The starting design is an antibody Fv set against the sporulation protein YqfC from Alicyclobacillus.

Target: MSSWKQRLSQATTDWLGLPPDALLNVARVTCLDGRKVIVENATELVRVAENLIEIELPSQRLMIEGRDFVVTMVMRREIHVEGEVHKLTYQPVGGQAK

Starting design: VH: QVQLQQSAAELARPGASVKMSCKASGYIFSYSIIHWVKQRPGQGLEWIGYINLFRDSIEYNQNFKDKTTLTADKSSSTAYMQLNSLTSEDSAVYYCARRNLLIGLDYWGQGTLVTVSA VL: DIVLTQSPASLAVSLGQRATISCRASESVNYNGYDDLNWFQQTPGQPPKLLIYGATELLSGVPARFSGSGSGTDFSLNIHPMEEDDTAMYFCQQENENSVTFGGGTKLEIK

The two are predicted to dock like this:
Amino acid sequence: MSSWKQRLSQATTDWLGLPPDALLNVARVTCLDGRKVIVENATELVRVAENLIEIELPSQRLMIEGRDFVVTMVMRREIHVEGEVHKLTYQPVGGQAK
Amino acid sequence: QVQLQQSAAELARPGASVKMSCKASGYIFSYSIIHWVKQRPGQGLEWIGYINLFRDSIEYNQNFKDKTTLTADKSSSTAYMQLNSLTSEDSAVYYCARRNLLIGLDYWGQGTLVTVSA
Amino acid sequence: DIVLTQSPASLAVSLGQRATISCRASESVNYNGYDDLNWFQQTPGQPPKLLIYGATELLSGVPARFSGSGSGTDFSLNIHPMEEDDTAMYFCQQENENSVTFGGGTKLEIK
């Protein structure tokens, strides 16, 4: 009883005890009904087109494909995109020619 | 590659105005924020303000609100700062810097020296 | 506005030793768990160079001998081991909503 309950309690406590700033370099992507994408902890807006939004994240690149895209918010650590979302793809950063 | 290229040094008389430029390349200027910073010789850094090109909004340090005017031309990816009613206190290097969304002021221009002399 | 007080104003450190620069904020710069405190290096005739953001996060390409620590109102920049290329001015900087302030600077040089 004590062993497995202790391990479960410790794991849960450790995760829940982490301050929000411990997730500073972890991006969060929220897609609402295929019509809005909220990207938290984005580093840079790389490309904006009617059918493609490209966003730099701390360790990856996010590609949002679809149509009728409008960037509706660009602020500290957060980007909002509205439009018809068809595909979200994560790509590793690097390998592009300078 | 992100670059901010600032206009050449300015020599001006007291009471005049100067307008300097900061041309951005290597990233999307129209969705970004450009900050301006003053540094007098041998002195620290003073924040002047920023222009948010996505929201078309401007924020000034109160100490610079009556001294400076920030503008931009999105079609040429160029931010501008005008200094009005120049005095010897305005002799300084003026930097532009872009705001990375997460990191902060990660790329700076080379600076524009303004010298105000009679 | 938040006032950032750096100390010391000037510091001389022998090669290979540790340099510690302090930055104190007049009120907390912690916002929802994020310490919005950055460190810059500036050599003469050059623009400032960002070293550390979020109090502790080292930018890519900055040597590992640089580190940041602290939270809330008290922050430190640490350089160990001290090298000749580290002779420069160092500034802390905070960004709180729509306000930016810089510390007064610390001149660091080789003893």
């Amino acid at each position: 009883m004590s062993s497995w309950k202790q391990r479960l309690s410790q794991a849960t406590t450790d995760w829940l005890g982490l301050p929000p700033d411990a997730l500073l370099n972890v991006a969060r992507v929220t897609c609402l009904d295929g019509r809005k994408v909220i990207v938290e902890n984005a580093t840079e807006l790389v490309r904006v087109a009617e059918n493609l939004i490209e966003i730099e994240l701390p360790s990856q690149r996010l590609m949002i494909e679809g149509r009728d895209f409008v960037v509706t918010m660009v602020m500290r650590r957060e980007i909002h995109v509205e439009g018809e979302v068809h595909k979200l793809t994560y790509q590793p950063v690097g390998g592009q020619a300078k | 590659q992100v670059q901010l290229q600032q206009s050449a040094a300015e020599l001006a008389r007291p009471g005049a105005s100067v307008k300097m430029s900061c041309k951005a390349s290597g990233y999307i200027f129209s969705y970004s924020i450009i900050h301006w910073v003053k540094q007098r010789p041998g002195q620290g850094l003073e924040w002047i303000g920023y222009i948010n090109l996505f929201r078309d909004s401007i924020e000034y340090n109160q100490n610079f609100k009556d001294k400076t005017t920030l503008t931009a031309d999105k079609s040429s990816s160029t931010a501008y700062m005008q200094l009005n009613s120049l005095t010897s206190e305005d002799s300084a290097v003026y930097y532009c810097a872009r705001r990375n969304l997460l990191i902060g002021l990660d790329y700076w221009g080379q600076g524009t020296l303004v010298t105000v002399s009679a | 506005d938040i006032v950032l007080t750096q100390s010391p104003a000037s510091l001389a450190v022998s090669l290979g030793q540790r340099a510690t620069i302090s930055c104190r904020a007049s009120e907390s710069v912690n916002y929802n768990g994020y310490d919005d405190l950055n460190w810059f290096q500036q050599t003469p005739g050059q623009p400032p160079k960002l070293l550390i953001y979020g109090a502790t996060e080292l930018l890519s390409g900055v040597p590992a001998r640089f580190s940041g620590s602290g939270s809330g109102t008290d922050f430190s920049l640490n350089i160990h081991p001290m090298e000749e290329d580290d002779t420069a001015m160092y500034f802390c900087q905070q960004e709180n909503e729509n306000s930016v302030t810089f510390g007064g600077g610390t001149k660091l040089e080789i003893k």

Numbering runs sequentially along each chain. Heavy-chain CDR-H1 and CDR-H2 rest on the target's strands around L45–V48 and V71–V74, while CDR-H3 forms backbone hydrogen bonds with target T43 and R77. The light chain meets target L24, N25, R76 and R77. All structures and binding outcomes here are computed, not measured.

## Candidate 1

Heavy-chain Y27 grazes target E44, light-chain N32 has no stable contact, and light-chain Y34 lies against target L24 and R77. What follows from heavy-chain Y27→D + light-chain N32→G + Y34→F?

The candidate is predicted to bind worse and yields no reliable pose. Aspartate might repel target E44, but no change is isolated.

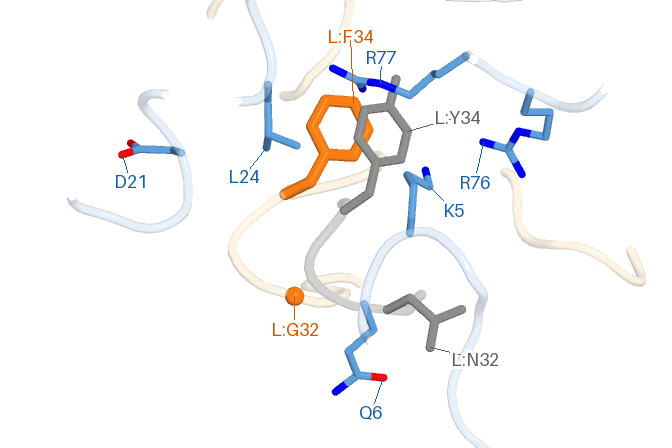
Light-chain Y34→F and N32→G near target L24, R76 and R77, with old side chains gray, new ones orange and target residues blue. Dashes in these pictures mark polar contacts in a single prediction; a bond that most other predictions lack is treated as absent in the text.

## Candidate 2

Heavy-chain R98 forms a salt bridge with target E44, L101 nestles among target A42, T43, V74 and I79, and L102 touches target T43 and R77. How does heavy-chain R98→P + L101→N + L102→Q fare?

It is predicted to bind far worse, and its placement is uncertain. Losing a charge pair and two nonpolar side chains together probably undermines CDR-H3.

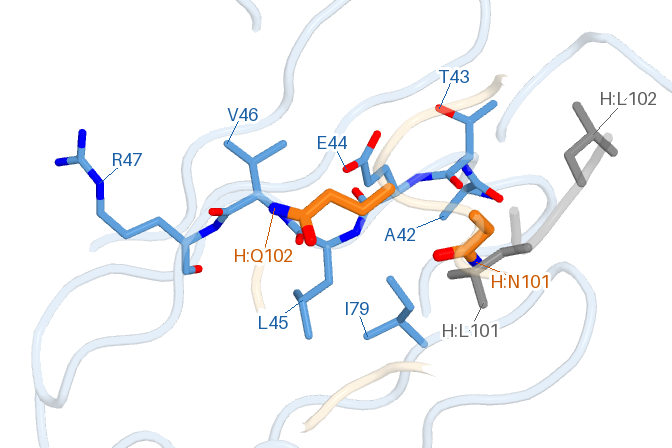
Heavy-chain L101→N and L102→Q, laid onto the earlier pose, near target A42, T43 and I79.

## Candidate 3

What about heavy-chain L101→H + L102→R + light-chain Y53→Q, which replaces the same leucines and a framework tyrosine hydrogen-bonded to target N25?

The set is predicted to be deleterious, with no dependable pose. Polar side chains may suit the leucine sites poorly, though the tyrosine's loss could also matter.

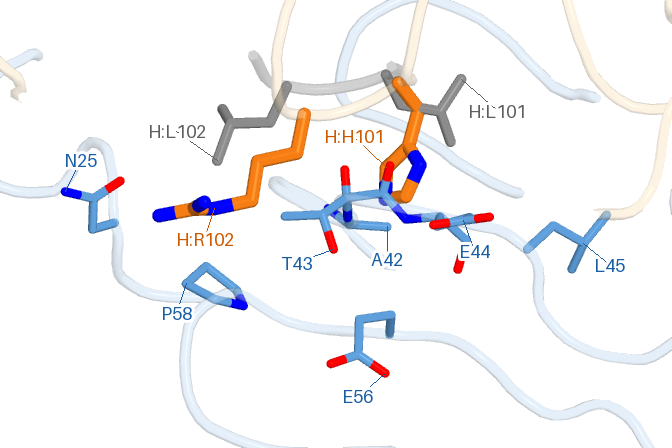
Heavy-chain L101→H and L102→R, laid onto the earlier pose, near target N25, A42 and T43.

## Candidate 4

Heavy-chain I28 rests on target V46 and R47. What does its isomer do in I28→L?

This candidate is predicted to bind better and becomes the current lead. Leucine keeps both contacts and adds target L45, perhaps because branching farther from the backbone fits this strand more closely.

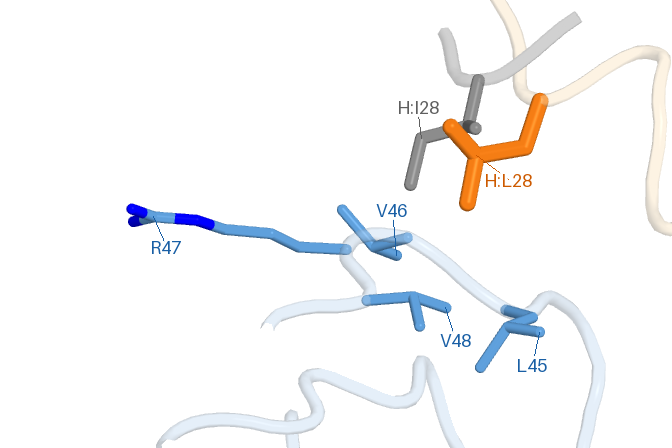
Heavy-chain I28→L beside target L45, V46 and R47.

## Candidate 5

Heavy-chain L28 covers target L45–R47, heavy-chain R99 presses against the like-charged target R76, and light-chain E57 hydrogen-bonds to target N25. What comes of heavy-chain L28→W + R99→S + light-chain E57→D?

The model finds no convincing pose, and the candidate is predicted to bind worse. Tryptophan may be too bulky, or aspartate too short, hiding any gain from relieving the charge repulsion.

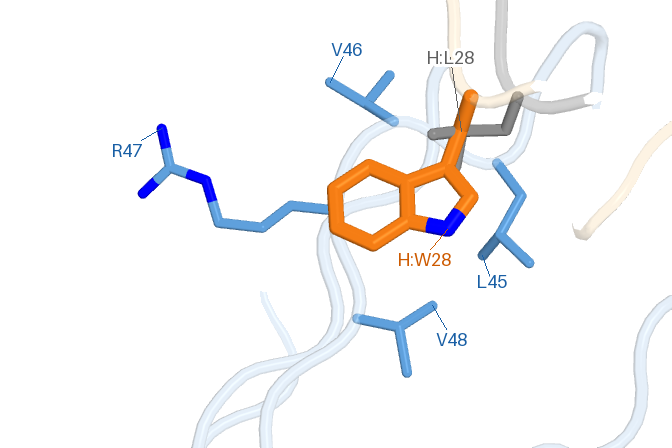
Heavy-chain L28→W beside target L45, V46 and R47.

## Candidate 6

Heavy-chain Y31 lies on target L45, V48 and V71, while heavy-chain Y27 and light-chain G33 only brush target E44 and S9, respectively. How does heavy-chain Y27→S + Y31→E + light-chain G33→A compare?

It is predicted to be strongly deleterious and has no trustworthy pose. A charge on that hydrophobic patch is the likeliest cause, though it is not tested alone.

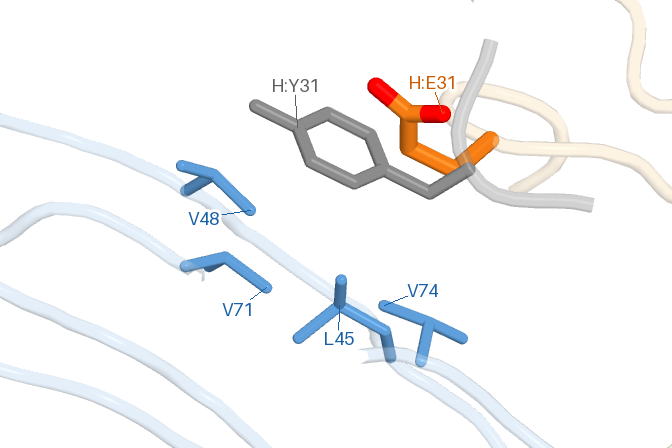
Heavy-chain Y31→E, laid onto the earlier pose, near target L45, V48 and V71.

## Candidate 7

Heavy-chain F54 spans target V71–V74, light-chain D36 pairs with target R76 and R77, and light-chain E57 bonds to target N25. What happens with heavy-chain F54→N + light-chain D36→N + E57→D?

The result is predicted to bind worse. Heavy-chain N54 reaches only target V74, both salt bridges vanish, and light-chain D57 merely skims target N25. Heavy-chain N52 gains a hydrogen bond to the target's V74 backbone, apparently too little compensation.

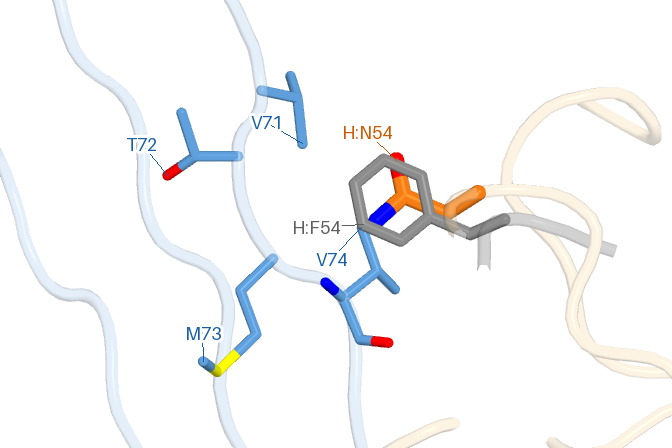
Heavy-chain F54→N beside target V71–V74.

## Candidate 8

Heavy-chain F54 covers target V71–V74, light-chain E95 makes a backbone hydrogen bond to target R76, and light-chain N96 grazes that arginine. Where does heavy-chain F54→L + light-chain E95→D + N96→S land?

Predicted to bind better, it becomes the current lead. Leucine retains the strand contacts, light-chain D95 forms a salt bridge with target R76, and S96 stays marginal. Heavy-chain N52 and L102 gain hydrogen bonds to the backbone of target V74 and A42, respectively, while heavy-chain N100 loses its bond to target T43. Both packing and charge pairing may contribute.

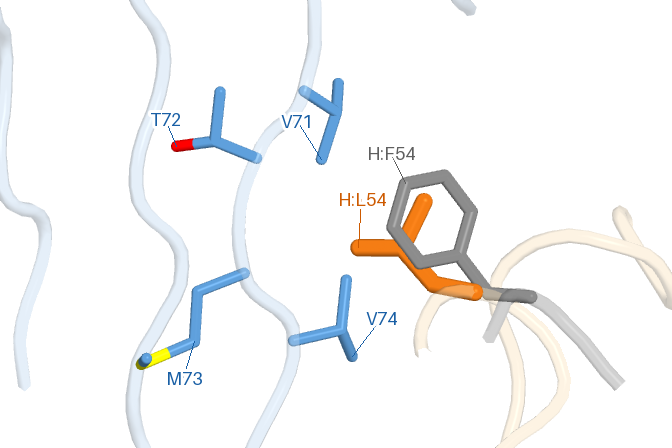
Heavy-chain F54→L beside target V71–V74.

## Candidate 9

Heavy-chain L102 sits against target N41, T43 and R77, with a backbone bond to target A42. What does L102→E do?

On its own, this change is predicted to be strongly deleterious, leaving no credible pose. Despite the nearby arginine, the site seems to need nonpolar packing, consistent with the earlier glutamine and arginine variants.

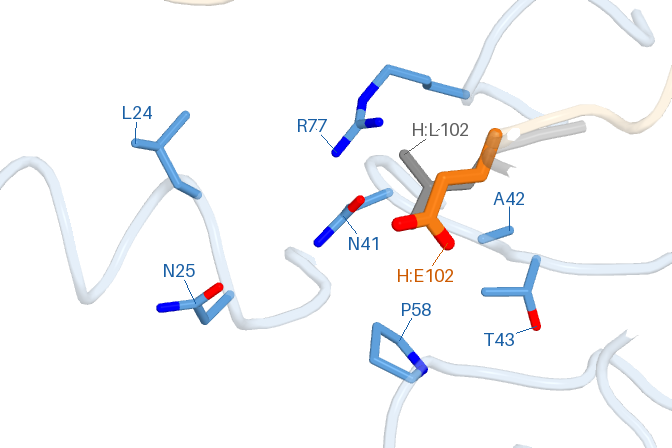
Heavy-chain L102→E among target N41, A42, T43 and R77.

## Candidate 10

Heavy-chain N100 leans on target T43, light-chain N32 brushes target S9, Q10 and P20, and light-chain S96 skims target R76. What is the effect of heavy-chain N100→D + light-chain N32→D + S96→N?

The combination is predicted to be deleterious. Heavy-chain D100 still touches target T43 but brings negative charge close to target E44, a plausible penalty. Both light-chain positions remain peripheral.

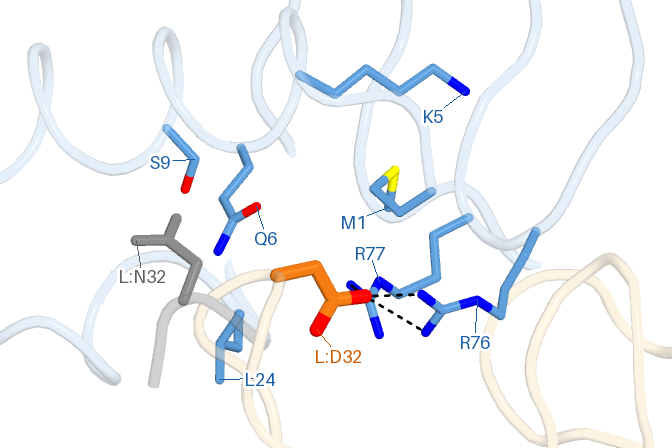
Light-chain N32→D near target Q6, S9 and L24.

## Candidate 11

Heavy-chain L28 contacts target L45–R47, heavy-chain N100 contacts target T43, and light-chain S99 has no lasting partner. How does heavy-chain L28→I + N100→Y + light-chain S99→P turn out?

It is predicted to bind far worse, with no reliable placement. Isoleucine undoes an earlier gain, but the tyrosine and proline could add costs of their own.

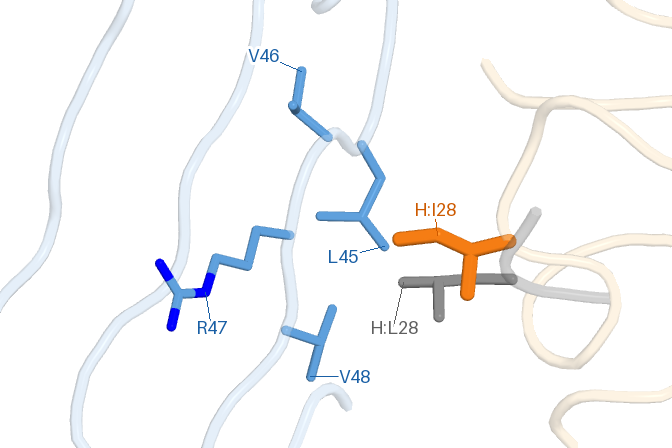
Heavy-chain L28→I beside target L45, V46 and R47.

## Candidate 12

What does heavy-chain N100→Y do alone, replacing the asparagine against target T43?

It too is predicted to bind far worse. Tyrosine hydrogen-bonds to target E44 and touches target V74, but the pose shifts. Although CDR-H3 finds new contacts, heavy-chain L28 loses target V46, and heavy-chain N52 and L54 lose target V74. The ring is probably too large for the original arrangement.

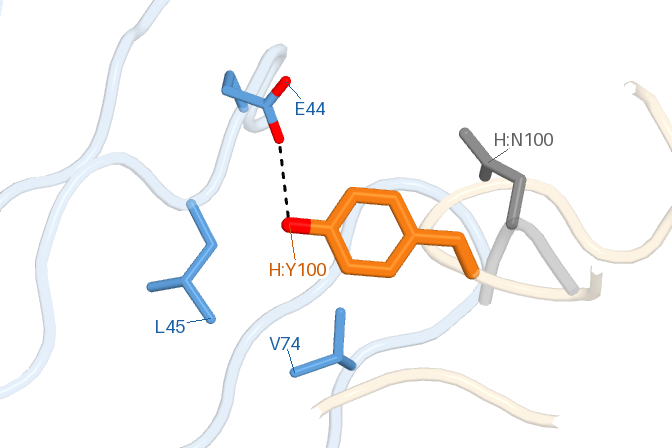
Heavy-chain N100→Y near target E44, L45 and V74, with the old binder laid onto the new pose.

## Candidate 13

Heavy-chain I33 touches target M75, light-chain N32 skims target S9, Q10 and P20, and light-chain D95 pairs with target R76. What results from heavy-chain I33→T + light-chain N32→D + D95→L?

This candidate is predicted to bind worse. Heavy-chain T33 and light-chain L95 make no stable contact. The lost packing and salt bridge seem to outweigh light-chain D32's backbone hydrogen bond to target S3 and small gains in CDR-H3.

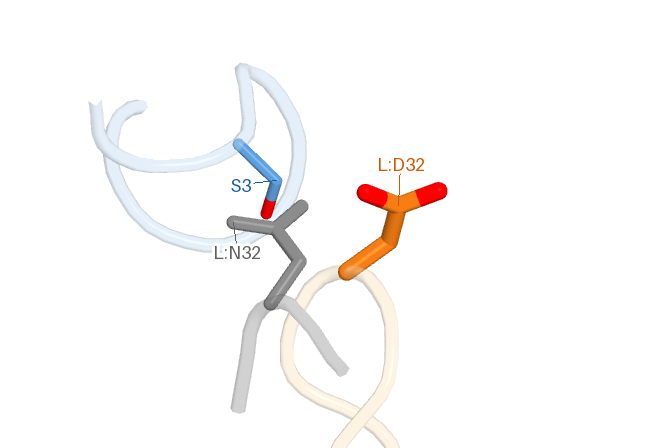
Light-chain N32→D near target S3, with the old binder laid onto the new pose.

## Candidate 14

Light-chain Y31 rests on target Q6, Y34 lies on target L24 and R77, and E57 now only grazes target N25. How does light-chain Y31→D + Y34→F + E57→Q perform?

The trio is predicted to be beneficial and becomes the current lead. Light-chain D31 forms salt bridges with target R76 and R77, F34 keeps target R77, and Q57 hydrogen-bonds to target N25. An extra acid beside two arginines is an attractive explanation, though the changes are not separated.

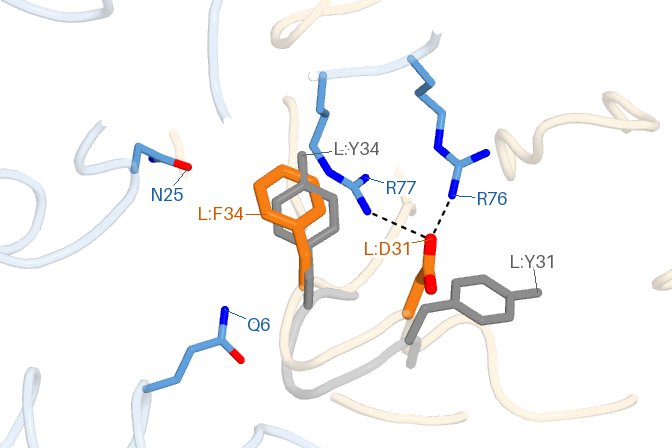
Light-chain Y31→D and Y34→F near target Q6, R76 and R77, with the old binder laid onto the new pose.

## Candidate 15

Heavy-chain I33 now just brushes target V74 and M75, heavy-chain R55 rests on target M73, and light-chain D35 has no persistent contact. What about heavy-chain I33→Y + R55→M + light-chain D35→M?

The set is predicted to be neutral, so the current lead stays. Heavy-chain Y33 meets target M75 and bonds to the target's R76 backbone, heavy-chain M55 keeps target M73, and light-chain M35 remains unengaged. The contacts do not explain why no gain follows.

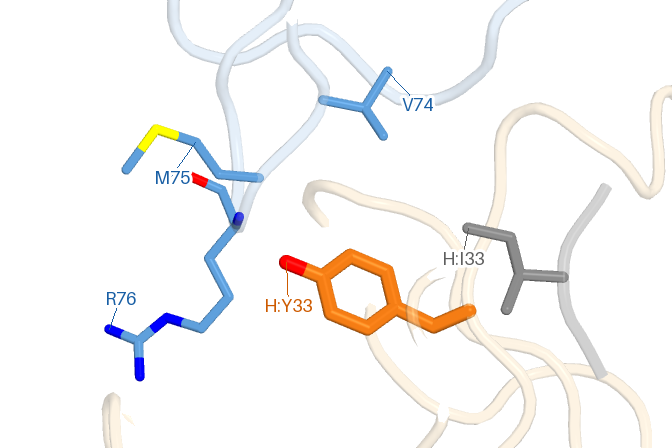
Heavy-chain I33→Y beside target V74, M75 and R76.

## Candidate 16

Heavy-chain L54 touches target V71, M73 and V74. What happens when L54→F restores the original ring?

The reversal is predicted to bind worse. Phenylalanine adds target T72, but heavy-chain N52 loses its bond to the target's V74 backbone. That bond appears with both leucine and asparagine at position 54, suggesting that the ring obstructs it.

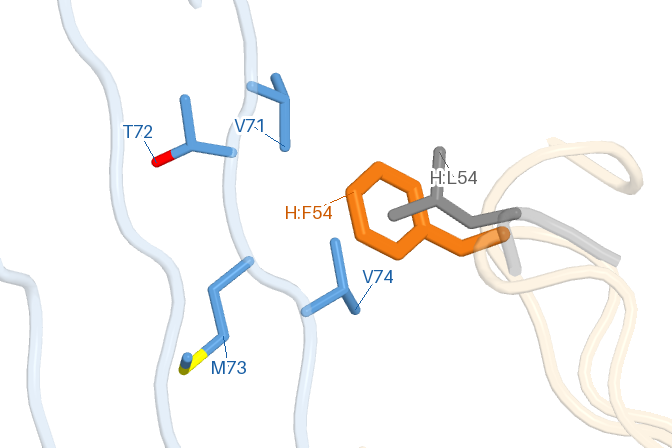
Heavy-chain L54→F beside target V71–V74, with the old binder laid onto the new pose.

## What the predictions favor

Candidate 14 is the best overall, predicted to bind far better than the start, with a confidently modelled interface. It carries heavy-chain I28→L + F54→L and light-chain Y31→D + Y34→F + E57→Q + E95→D + N96→S.

Final design: VH: QVQLQQSAAELARPGASVKMSCKASGYLFSYSIIHWVKQRPGQGLEWIGYINLLRDSIEYNQNFKDKTTLTADKSSSTAYMQLNSLTSEDSAVYYCARRNLLIGLDYWGQGTLVTVSA VL: DIVLTQSPASLAVSLGQRATISCRASESVNDNGFDDLNWFQQTPGQPPKLLIYGATQLLSGVPARFSGSGSGTDFSLNIHPMEEDDTAMYFCQQDSENSVTFGGGTKLEIK

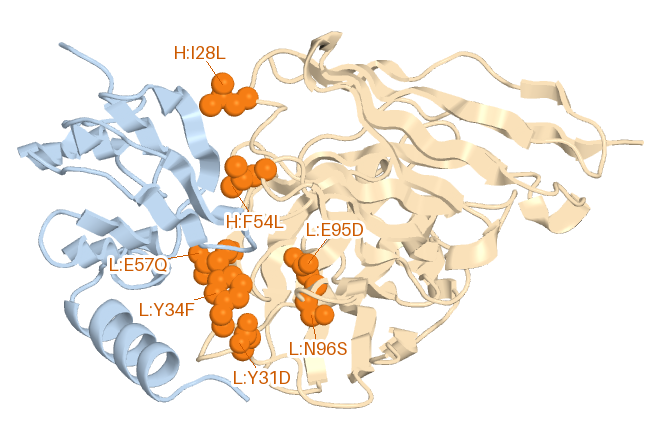
The final complex, with the target pale blue, the binder pale orange and side chains that differ from the start as orange spheres.

On the target's strands, the predictions favor well-fitted hydrophobic side chains: heavy-chain L28 on L45–R47, Y31 on L45, V48 and V71, and L54 on V71, M73 and V74, leaving room for N52's hydrogen bond. In CDR-H3, they favor keeping R98 opposite target E44, a compact neutral residue at 100, and leucines at 101 and 102, whose backbones bond to the target.

Target R76 and R77 appear to suit acids at light-chain 31, 36 and possibly 95, and target N25 a hydrogen-bond partner such as light-chain Q57, though these preferences come from combined changes. The clearest things to avoid are glutamate at heavy-chain 102 and aromatic bulk at heavy-chain 54 or 100, with weaker evidence against acids at heavy-chain 31 or 100.